# A nanobody against the tyrosine patch of FixB

A tyrosine marks this site on the bacterial protein FixB, with hydrophobic side chains, several amides and an aspartate nearby.

The target sequence is: MAGSGHCRDPHRNPGASEQQRDLDKARLVVSVGRGIGSKENISLAEALCQTIGAELACSRPVAENEKWMEHERYVGISNLMLKPELYLAVGISGQIQHMVGANGAQTIFAINKDKNAPIFQYADFGIVGDALKILPALTAALAR

The starting nanobody is: EVQLVESGGGLVQAGGSLRLSCVASGITIENNFMAWYRQPPGNERDWVATISGEDTAYADSVKGRFTVSRDNAKNTLYLQMNSLEPEDTATYYCWDRKAKIWGQGTLVTVSS

Here is the predicted structure of the unmutated complex.
């Protein structure tokens, strides 16, 4: 008799978290890698997300190694494979394991301080520069 | 006109091998991010393998059995499929990130 011994599955009811569903359907995604520099600096990406109506994602190292963001938000071969209209990759090196998760984006825009970062091989547009200066400037420029 | 044309599909016995080709025209594919996807009958298109520059990545279900490669001189992407199983039955599609185009697909059927 199937009784009270059935363990509660946190994903049983509708099967996914609210955050995961938001990312799966997002038109605009801002995604941060270790190049954002610190957990505190993620607030700059959050501000941009709020300004343009984007959802926030990250690289696997941000979620698993640094633990700056939740595991459910990382993009790549072993987790999220997204299809947004815009994927803005901030401080992400562009390893193939990550890019498999972003390949479905219509437009990939990369911000990275390293002009030789592999991400620039994939991106449709790119800025070589300091994300800590570029993100606030983008947020201010895109604010109405 | 930009095209990707897949070929090499067919009927093969379980345990067998096939090599798929994806010939590009109208674009140069050297170093491009390119991928193979597959669509099993009645299902969604699933990612199979990716090549970008010299780097490769594979779905867990095909790792160790499939190899993606590229011949820049022939402007052709390959998928070598070994140790085929009935669950590998699908239409296989080639994708190029730069041009953002799909091929028309090639059917692979693996009989048990």
């Amino acid at each position: 008799m199937a009784g009270s011994g059935h363990c509660r599955d946190p994903h049983r009811n509708p099967g996914a978290s609210e955050q995961q569903r938001d990312l799966d359907k997002a038109r605009l995604v801002v995604s941060v890698g270790r190049g954002i520099g610190s957990k505190e600096n993620i607030s700059l990406a959050e501000a941009l997300c709020q300004t343009i109506g984007a959802e926030l994602a990250c690289s696997r190292p941000v979620a698993e190694n640094e633990k700056w963001m939740e595991h459910e938000r990382y993009v790549g071969i072993s987790n999220l494979m997204l299809k947004p209209e815009l994927y803005l990759a901030v401080g992400i090196s562009g390893q193939i394991q990550h890019m498999v998760g972003a390949n479905g984006a219509q437009t990939i825009f990369a911000i990275n301080k390293d002009k030789n970062a592999p991400i620039f091989q994939y991106a449709d547009f790119g800025i070589v520069g300091d994300a800590l200066k570029i993100l606030p400037a983008l947020t201010a420029a895109l604010a109405r | 006109e930009v095209q990707l044309v897949e070929s090499g599909g067919g009927l093969v016995q379980a345990g067998g091998s096939l090599r798929l080709s994806c010939v590009a025209s109208g674009i140069t594919i050297e170093n491009n991010f390119m991928a193979w996807y597959r669509q099993p009958p009645g299902n969604e298109r699933d990612w199979v393998a990716t090549i970008s520059g010299e780097d490769t990545a594979y779905a867990d279900s095909v790792k160790g059995r499939f190899t993606v490669s590229r011949d820049n001189a022939k402007n052709t992407l390959y998928l070598q499929m070994n140790s085929l199983e009935p669950e590998d039955t699908a239409t296989y599609y080639c994708w190029d990130r730069k041009a953002k185009i799909w091929g028309q697909g090639t059917l692979v059927t693996v009989s048990s």

All structures and effects here are computed predictions, with no experimental confirmation. Numbering runs sequentially along each chain and follows no antibody scheme.

At the start, the binder's Phe33 in CDR1 and Ser52 in CDR2 meet that tyrosine, Tyr122. Its Thr50, Asp55 and Ala57 gather around target Ile96, and framework Trp47 covers target Ile77, Met81 and Val100. Binder Tyr37 and Trp95 hydrogen-bond to target Asn103, while Arg97 and Lys100 reach from CDR3 to target Asp124. Each variant is built on the best design so far, the reference, and compared with it. Substitutions are always in the binder.

## Around the target's Tyr122 and Asp124

The first variant combines F33P and G53R. Phe33 rests against target Met99, Asn103 and Tyr122, while Gly53 in CDR2 has no lasting contact. Here the pair raises predicted binding greatly, and the variant becomes the reference. Pro33 sits against target Gln121 and Tyr122, and Arg53 also reaches Gln121. Binder Lys98 gains a hydrogen bond to the backbone of target Ala123, while Tyr37 loses its bond to the target. A compact ring and a new partner for Gln121 may seat the loops better, but neither substitution can take the credit alone.

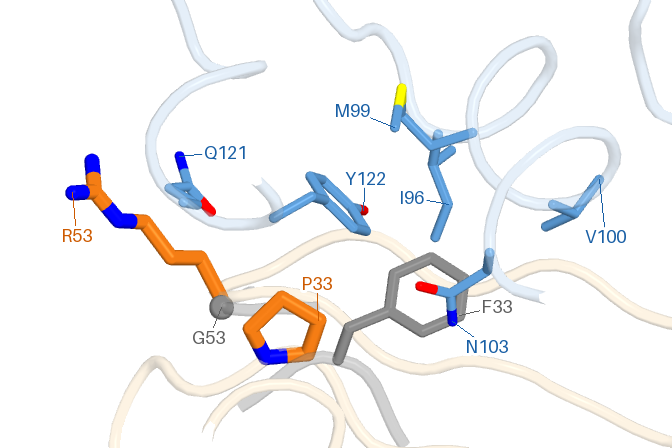
F33P and G53R near target Asn103, Gln121 and Tyr122, with old side chains in gray, new ones in orange and target residues in blue. Only one of the repeated predictions is pictured each time, with dashes for its possible hydrogen bonds; the discussion ignores those that don't recur across predictions.

R97F replaces a CDR3 arginine that hydrogen-bonds to the target backbone at Asn103, Ala105 and Tyr122, lies against Asn103 and Ile108, and forms a salt bridge with Asp124. Applied to the reference, it yields a looser predicted binder. Phe97 only packs against target Asn103 and Tyr122, and although the binder gains hydrogen bonds elsewhere, it also loses contacts from Trp47, Ser52 and Lys100. The likely trouble is that a phenyl ring supplies neither the charge nor the hydrogen-bond donors of a guanidinium group.

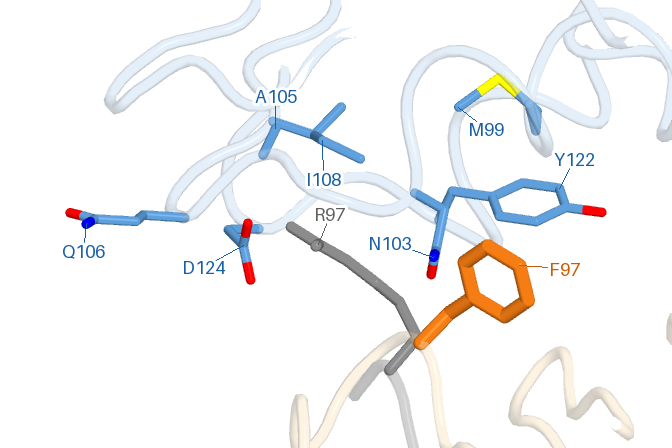
R97F among target Asn103, Ala105, Ile108, Tyr122 and Asp124.

Next come P33F, S52G and T56I. Pro33 lies against target Gln121 and Tyr122, Ser52 hydrogen-bonds to both, and Thr56 in CDR2 grazes target Ile96. The predicted binding call is a loss. Phe33 spreads over target Ile96, Met99, Asn103 and Tyr122, Gly52 and Ile56 make only glancing contact, and binder Lys98 loses its backbone partner. The broader reach of phenylalanine does not rescue this combination, though the cost could lie in its bulk or in removing the serine hydroxyl.

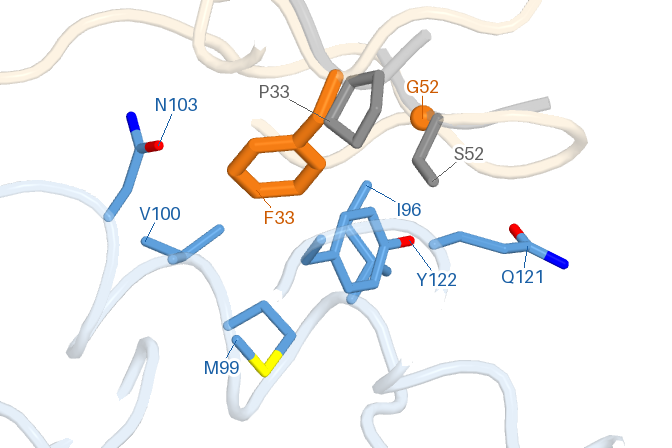
P33F and S52G beside target Ile96, Met99, Asn103, Gln121 and Tyr122.

## The edges of CDR3 and CDR1

A99S adds a hydroxyl to a CDR3 residue with no stable target contact. If it is introduced, binding is expected to improve, and this variant becomes the reference. Ser99 makes no stable contact either, and two hydrogen bonds disappear, from Ser52 to target Tyr122 and from Lys100 to the backbone of target Gln106. The contacts do not explain the gain.

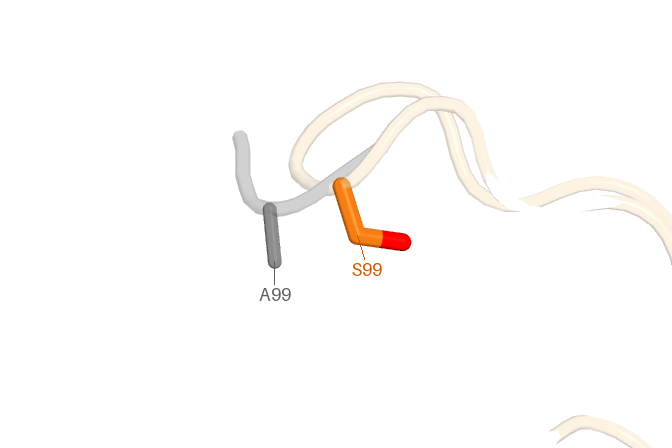
A99S, with no target residue near enough to be drawn.

N31D and P33N both alter CDR1, where Asn31 brushes target Gln121 and Pro33 leans on Gln121 and Tyr122. Here the pair lowers modelled binding. Asp31 has no lasting contact, while Asn33 stays on target Tyr122 and hydrogen-bonds to Asn103. Binder Ser52 and Arg53 pick up contacts too. These additions may not repay the cost of desolvating an amide or giving up proline's rigidity, and the new negative charge could also contribute.

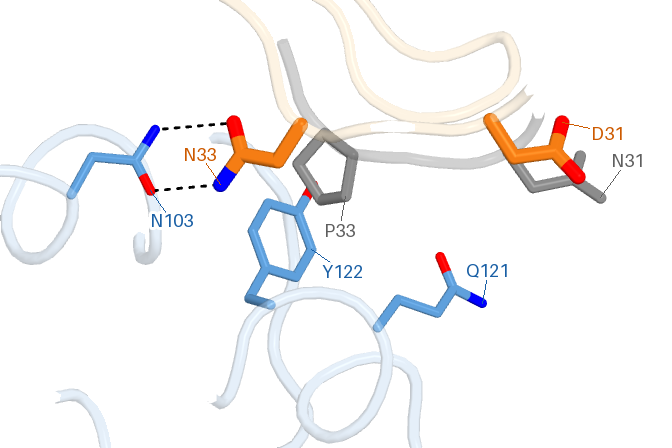
P33N and N31D with target Asn103, Gln121 and Tyr122.

## CDR2 and the target's Ile96

The next variant carries E30K in CDR1 with E54D and D55E in CDR2. Of the old residues, only Asp55 has a steady contact, against target Ile96. Together the three yield a tighter predicted binder, and all are carried into the new reference. Glu55 keeps the packing and adds a hydrogen bond to the Ile96 backbone, while Lys30 and Asp54 have no steady partners and Arg53 stops packing against target Gln121. Glutamate's extra methylene plausibly supplies the reach, although its effect is not separated from the other two changes.

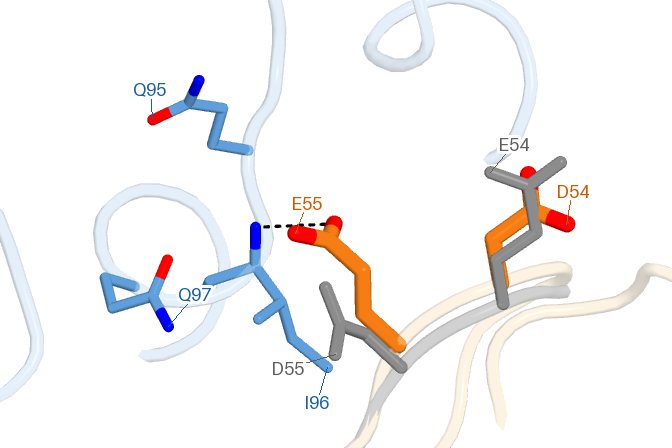
D55E and E54D near target Gln95, Ile96 and Gln97.

S52Y and K100Y put tyrosines in CDR2 and CDR3. Ser52 now only skims target Ile96, Gln121 and Tyr122, and Lys100 forms a salt bridge with target Asp124. The computed call is a large loss of binding. Tyr52 lies against target Gln121, and Tyr100 packs and hydrogen-bonds with Asp124, but the charge pairing is gone. So are the hydrogen bonds from the Arg53 backbone to target Gln121 and from Glu55 to target Ile96. A bulky residue at 52 may be pushing CDR2 out of place while CDR3 loses an electrostatic hold.

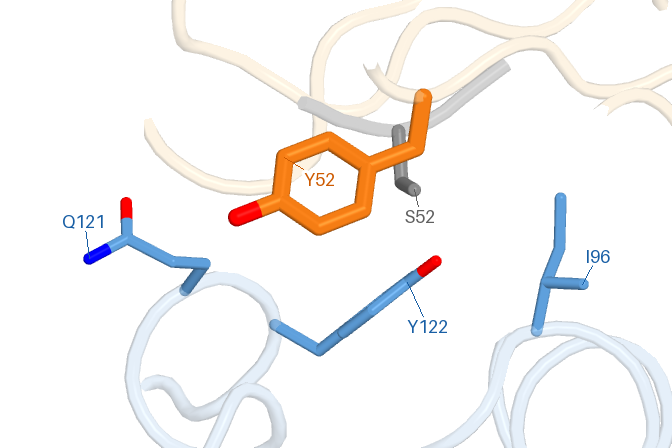
S52Y beside target Ile96, Gln121 and Tyr122.

## The basic pair in CDR3 and the proline in CDR1

P33I, T50Y and R97L touch all three loops. Pro33 contacts target Gln121 and Tyr122, Thr50 sits against target Ile96, and Arg97 ties the target backbone to Asp124. If these are introduced, binding is predicted to weaken sharply. No reliable placement of the binder emerges, so there are no new contacts to read. Loss of the arginine's polar network is a reasonable suspect, as is crowding by Tyr50.

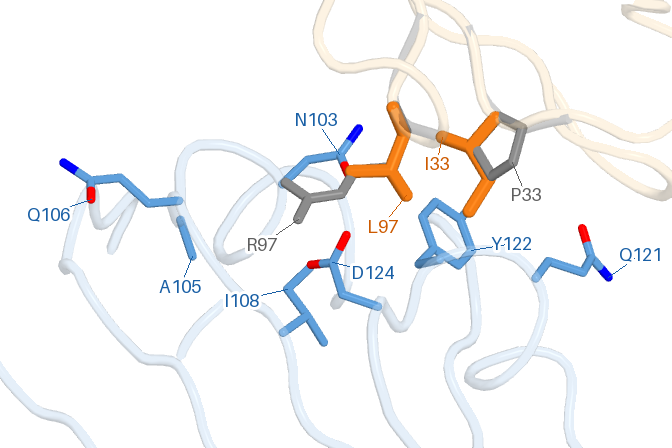
R97L and P33I, with the variant laid onto the earlier design's pose, near target Asn103, Ile108, Tyr122 and Asp124.

K100R exchanges the lysine paired with target Asp124 for another basic residue. Here the substitution lowers predicted binding. Arg100 keeps the salt bridge and adds a hydrogen bond to the backbone of target Gln106, but binder Arg97 no longer packs against target Tyr122. Perhaps a second guanidinium around the same aspartate disturbs the first. Keeping the charge appears not to be enough.

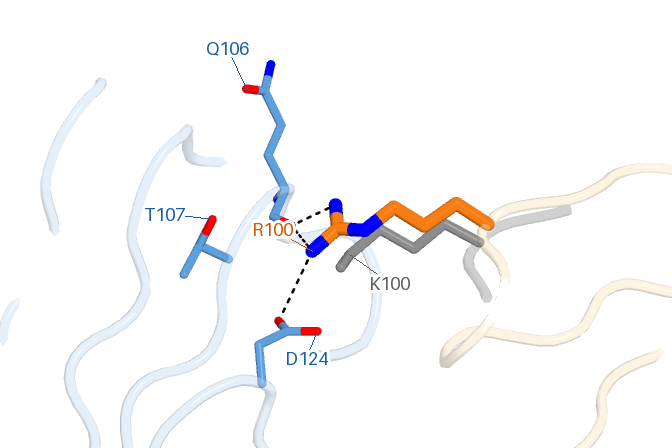
K100R next to target Gln106, Thr107 and Asp124.

P33I now comes alone, replacing the proline that rests on target Gln121 and Tyr122. Applied to this binder, it yields predicted binding about equal to the reference, which keeps its proline. Ile33 touches the same two residues. Binder Thr50 gains contact with target Val100, and Arg53 trades its backbone hydrogen bond to target Gln121 for packing. The proline ring therefore seems dispensable, which points to T50Y, R97L or the combination as the cause of the earlier sharp drop.

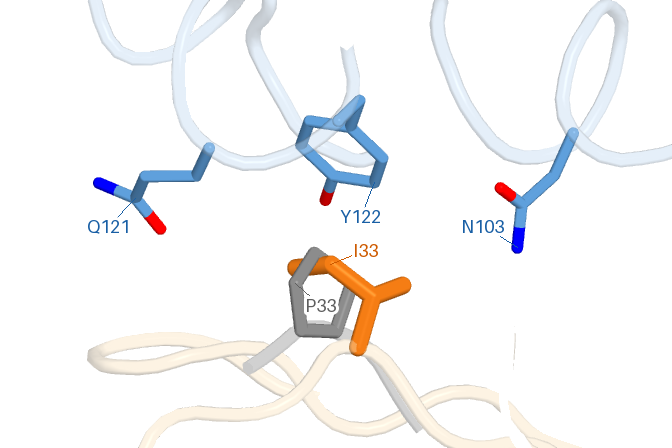
P33I with target Asn103, Gln121 and Tyr122.

R97G and K100S remove both side chains that pair with target Asp124, including the arginine that also contacts Ile108, Tyr122 and the target backbone. The predicted call is a large loss of binding. The nanobody adopts a different pose, with the Gly97 backbone hydrogen-bonded to target Ser43 and Ser100 lacking a steady partner. This suggests that the basic pair helps determine where the binder sits.

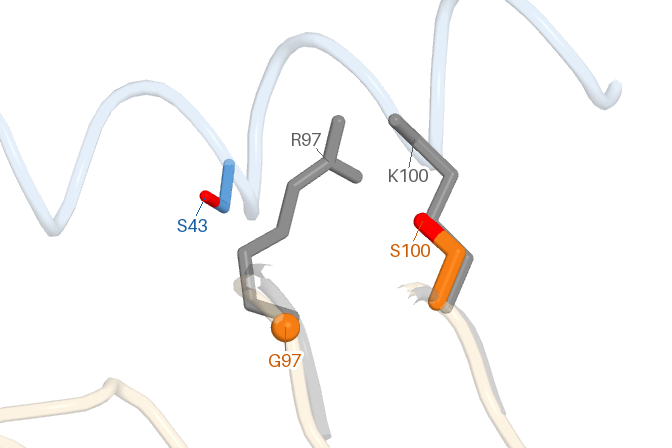
R97G and K100S near target Ser43, with the old binder laid onto the new pose.

## The loops facing the target's Gln121

N31S shortens a CDR1 residue that only grazes target Gln121. If it is introduced, binding is expected to stay about the same, so the reference is unchanged. Ser31 makes the same faint contact, and binder Arg53 gains packing against that glutamine. A peripheral position would be expected to tolerate this exchange of small polar groups.

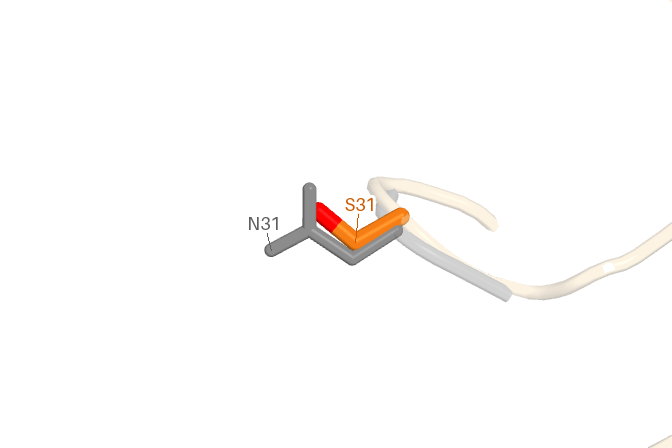
N31S, with no target residue within drawing distance.

N31G, P33L and S52A change the proline on target Gln121 and Tyr122 along with two residues that lightly touch the same area. Here the set lowers computed binding. Gly31 brushes target Tyr122, Leu33 lies against Met99, Asn103 and Tyr122, and Ala52 meets Ile96 and Tyr122. Meanwhile binder Arg53, Glu55 and Arg97 each lose a hydrogen bond. The added nonpolar contact may shift the loops enough to spoil their polar geometry.

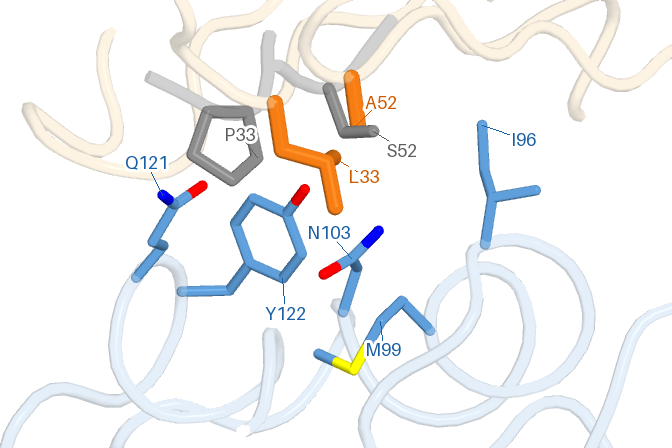
P33L and S52A among target Ile96, Met99, Asn103, Gln121 and Tyr122.

S52L and K100V replace the serine skimming target Ile96, Gln121 and Tyr122 and the lysine paired with Asp124. Applied to the reference, they yield a much looser predicted binder. Leu52 presses against target Gln121 and Tyr122, Val100 has no stable contact, and binder Arg53 and Glu55 again lose their hydrogen bonds. The resemblance to the double tyrosine variant suggests the same causes, bulk at 52 and lost charge at 100, though neither variant separates them.

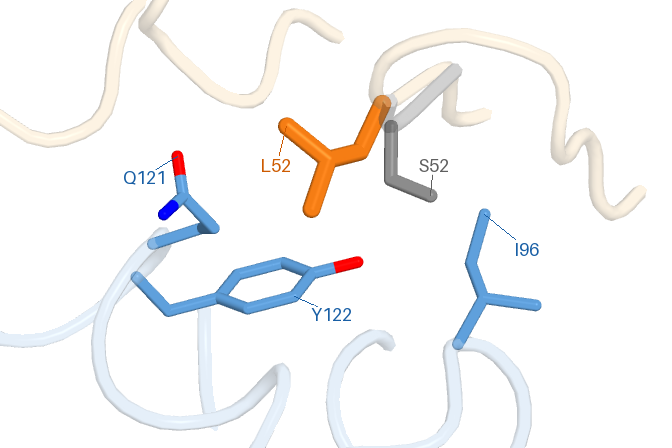
S52L facing target Ile96, Gln121 and Tyr122.

P33H, R53Q and E55W alter the proline on target Gln121 and Tyr122, the arginine whose backbone bonds to Gln121, and the glutamate that holds Ile96. The modelled call is a large loss of binding. The binder's position is too uncertain to assign contacts. Tryptophan cannot accept a hydrogen bond as the carboxylate does, and two new aromatic rings may be hard to fit, but that remains conjecture.

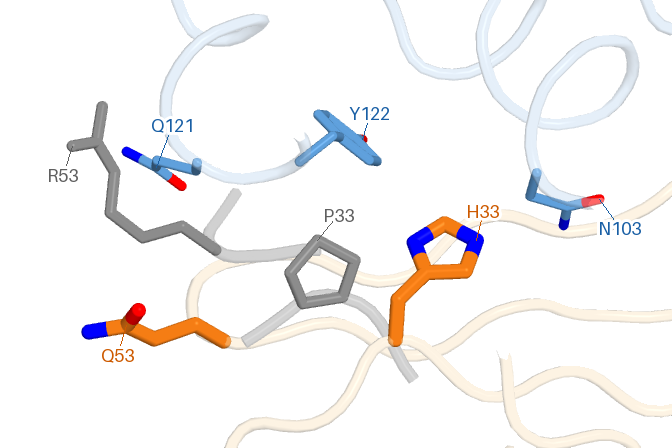
P33H and R53Q with target Asn103, Gln121 and Tyr122.

## Positive charges across CDR2 and CDR3

R53H, R97Y and K100L replace the arginine at target Gln121 and both partners of target Asp124. If they are introduced, binding is predicted to weaken. The pose changes: His53 hydrogen-bonds to target Glu40, Tyr97 lies on target Ser43, Leu44 and Ala47, and Leu100 just reaches target Gln50. Both variants that remove the two CDR3 charges together thus move to another surface, which supports a role for the pair in positioning the nanobody.

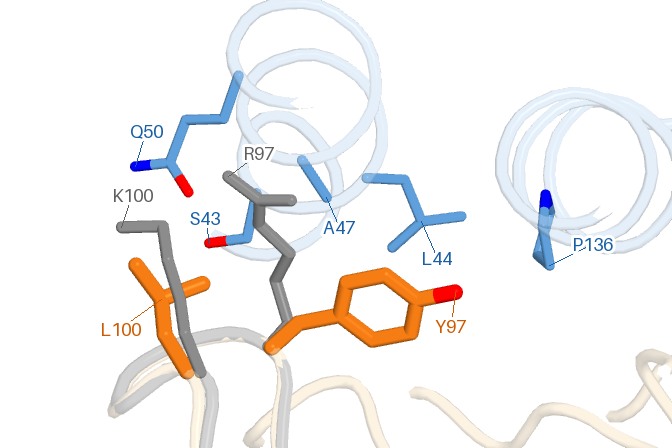
R97Y and K100L near target Ser43, Leu44, Ala47 and Gln50, with the old binder laid onto the new pose.

## The whole interface

The best design overall carries E30K, F33P, G53R, E54D, D55E and A99S. It is predicted to bind far better than the start, and its interface is modelled with confidence.

Its sequence is: EVQLVESGGGLVQAGGSLRLSCVASGITIKNNPMAWYRQPPGNERDWVATISRDETAYADSVKGRFTVSRDNAKNTLYLQMNSLEPEDTATYYCWDRKSKIWGQGTLVTVSS

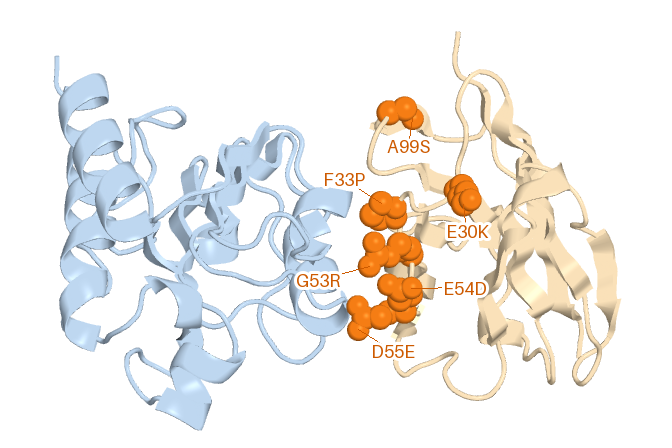
The final complex, with the target in pale blue, the binder in pale orange and side chains that differ from the start as orange spheres.

The predictions favor arginine at binder position 97, where one side chain bonds to the target backbone, packs against Ile108 and Tyr122, and pairs with Asp124. They favor lysine over arginine at 100 as the aspartate's other partner. At 33, proline or isoleucine suits target Gln121 and Tyr122. In CDR2 the favored arrangement has a small serine at 52, the Arg53 backbone bonded to target Gln121, and glutamate at 55 reaching the backbone of target Ile96, though these preferences come from combined substitutions. Serine is preferred to alanine at 99 for no evident structural reason.

Binder Trp47 covers target Ile77, Met81 and Val100, Thr50 and Ala57 rest on target Ile96, and Trp95 meets target Asn103, but none of these binder positions is tested alone. The predictions argue against stripping the charges from 97 and 100, pairing bulk at 52 with a neutral residue at 100, and gaining nonpolar contact at the expense of hydrogen bonds to the target backbone.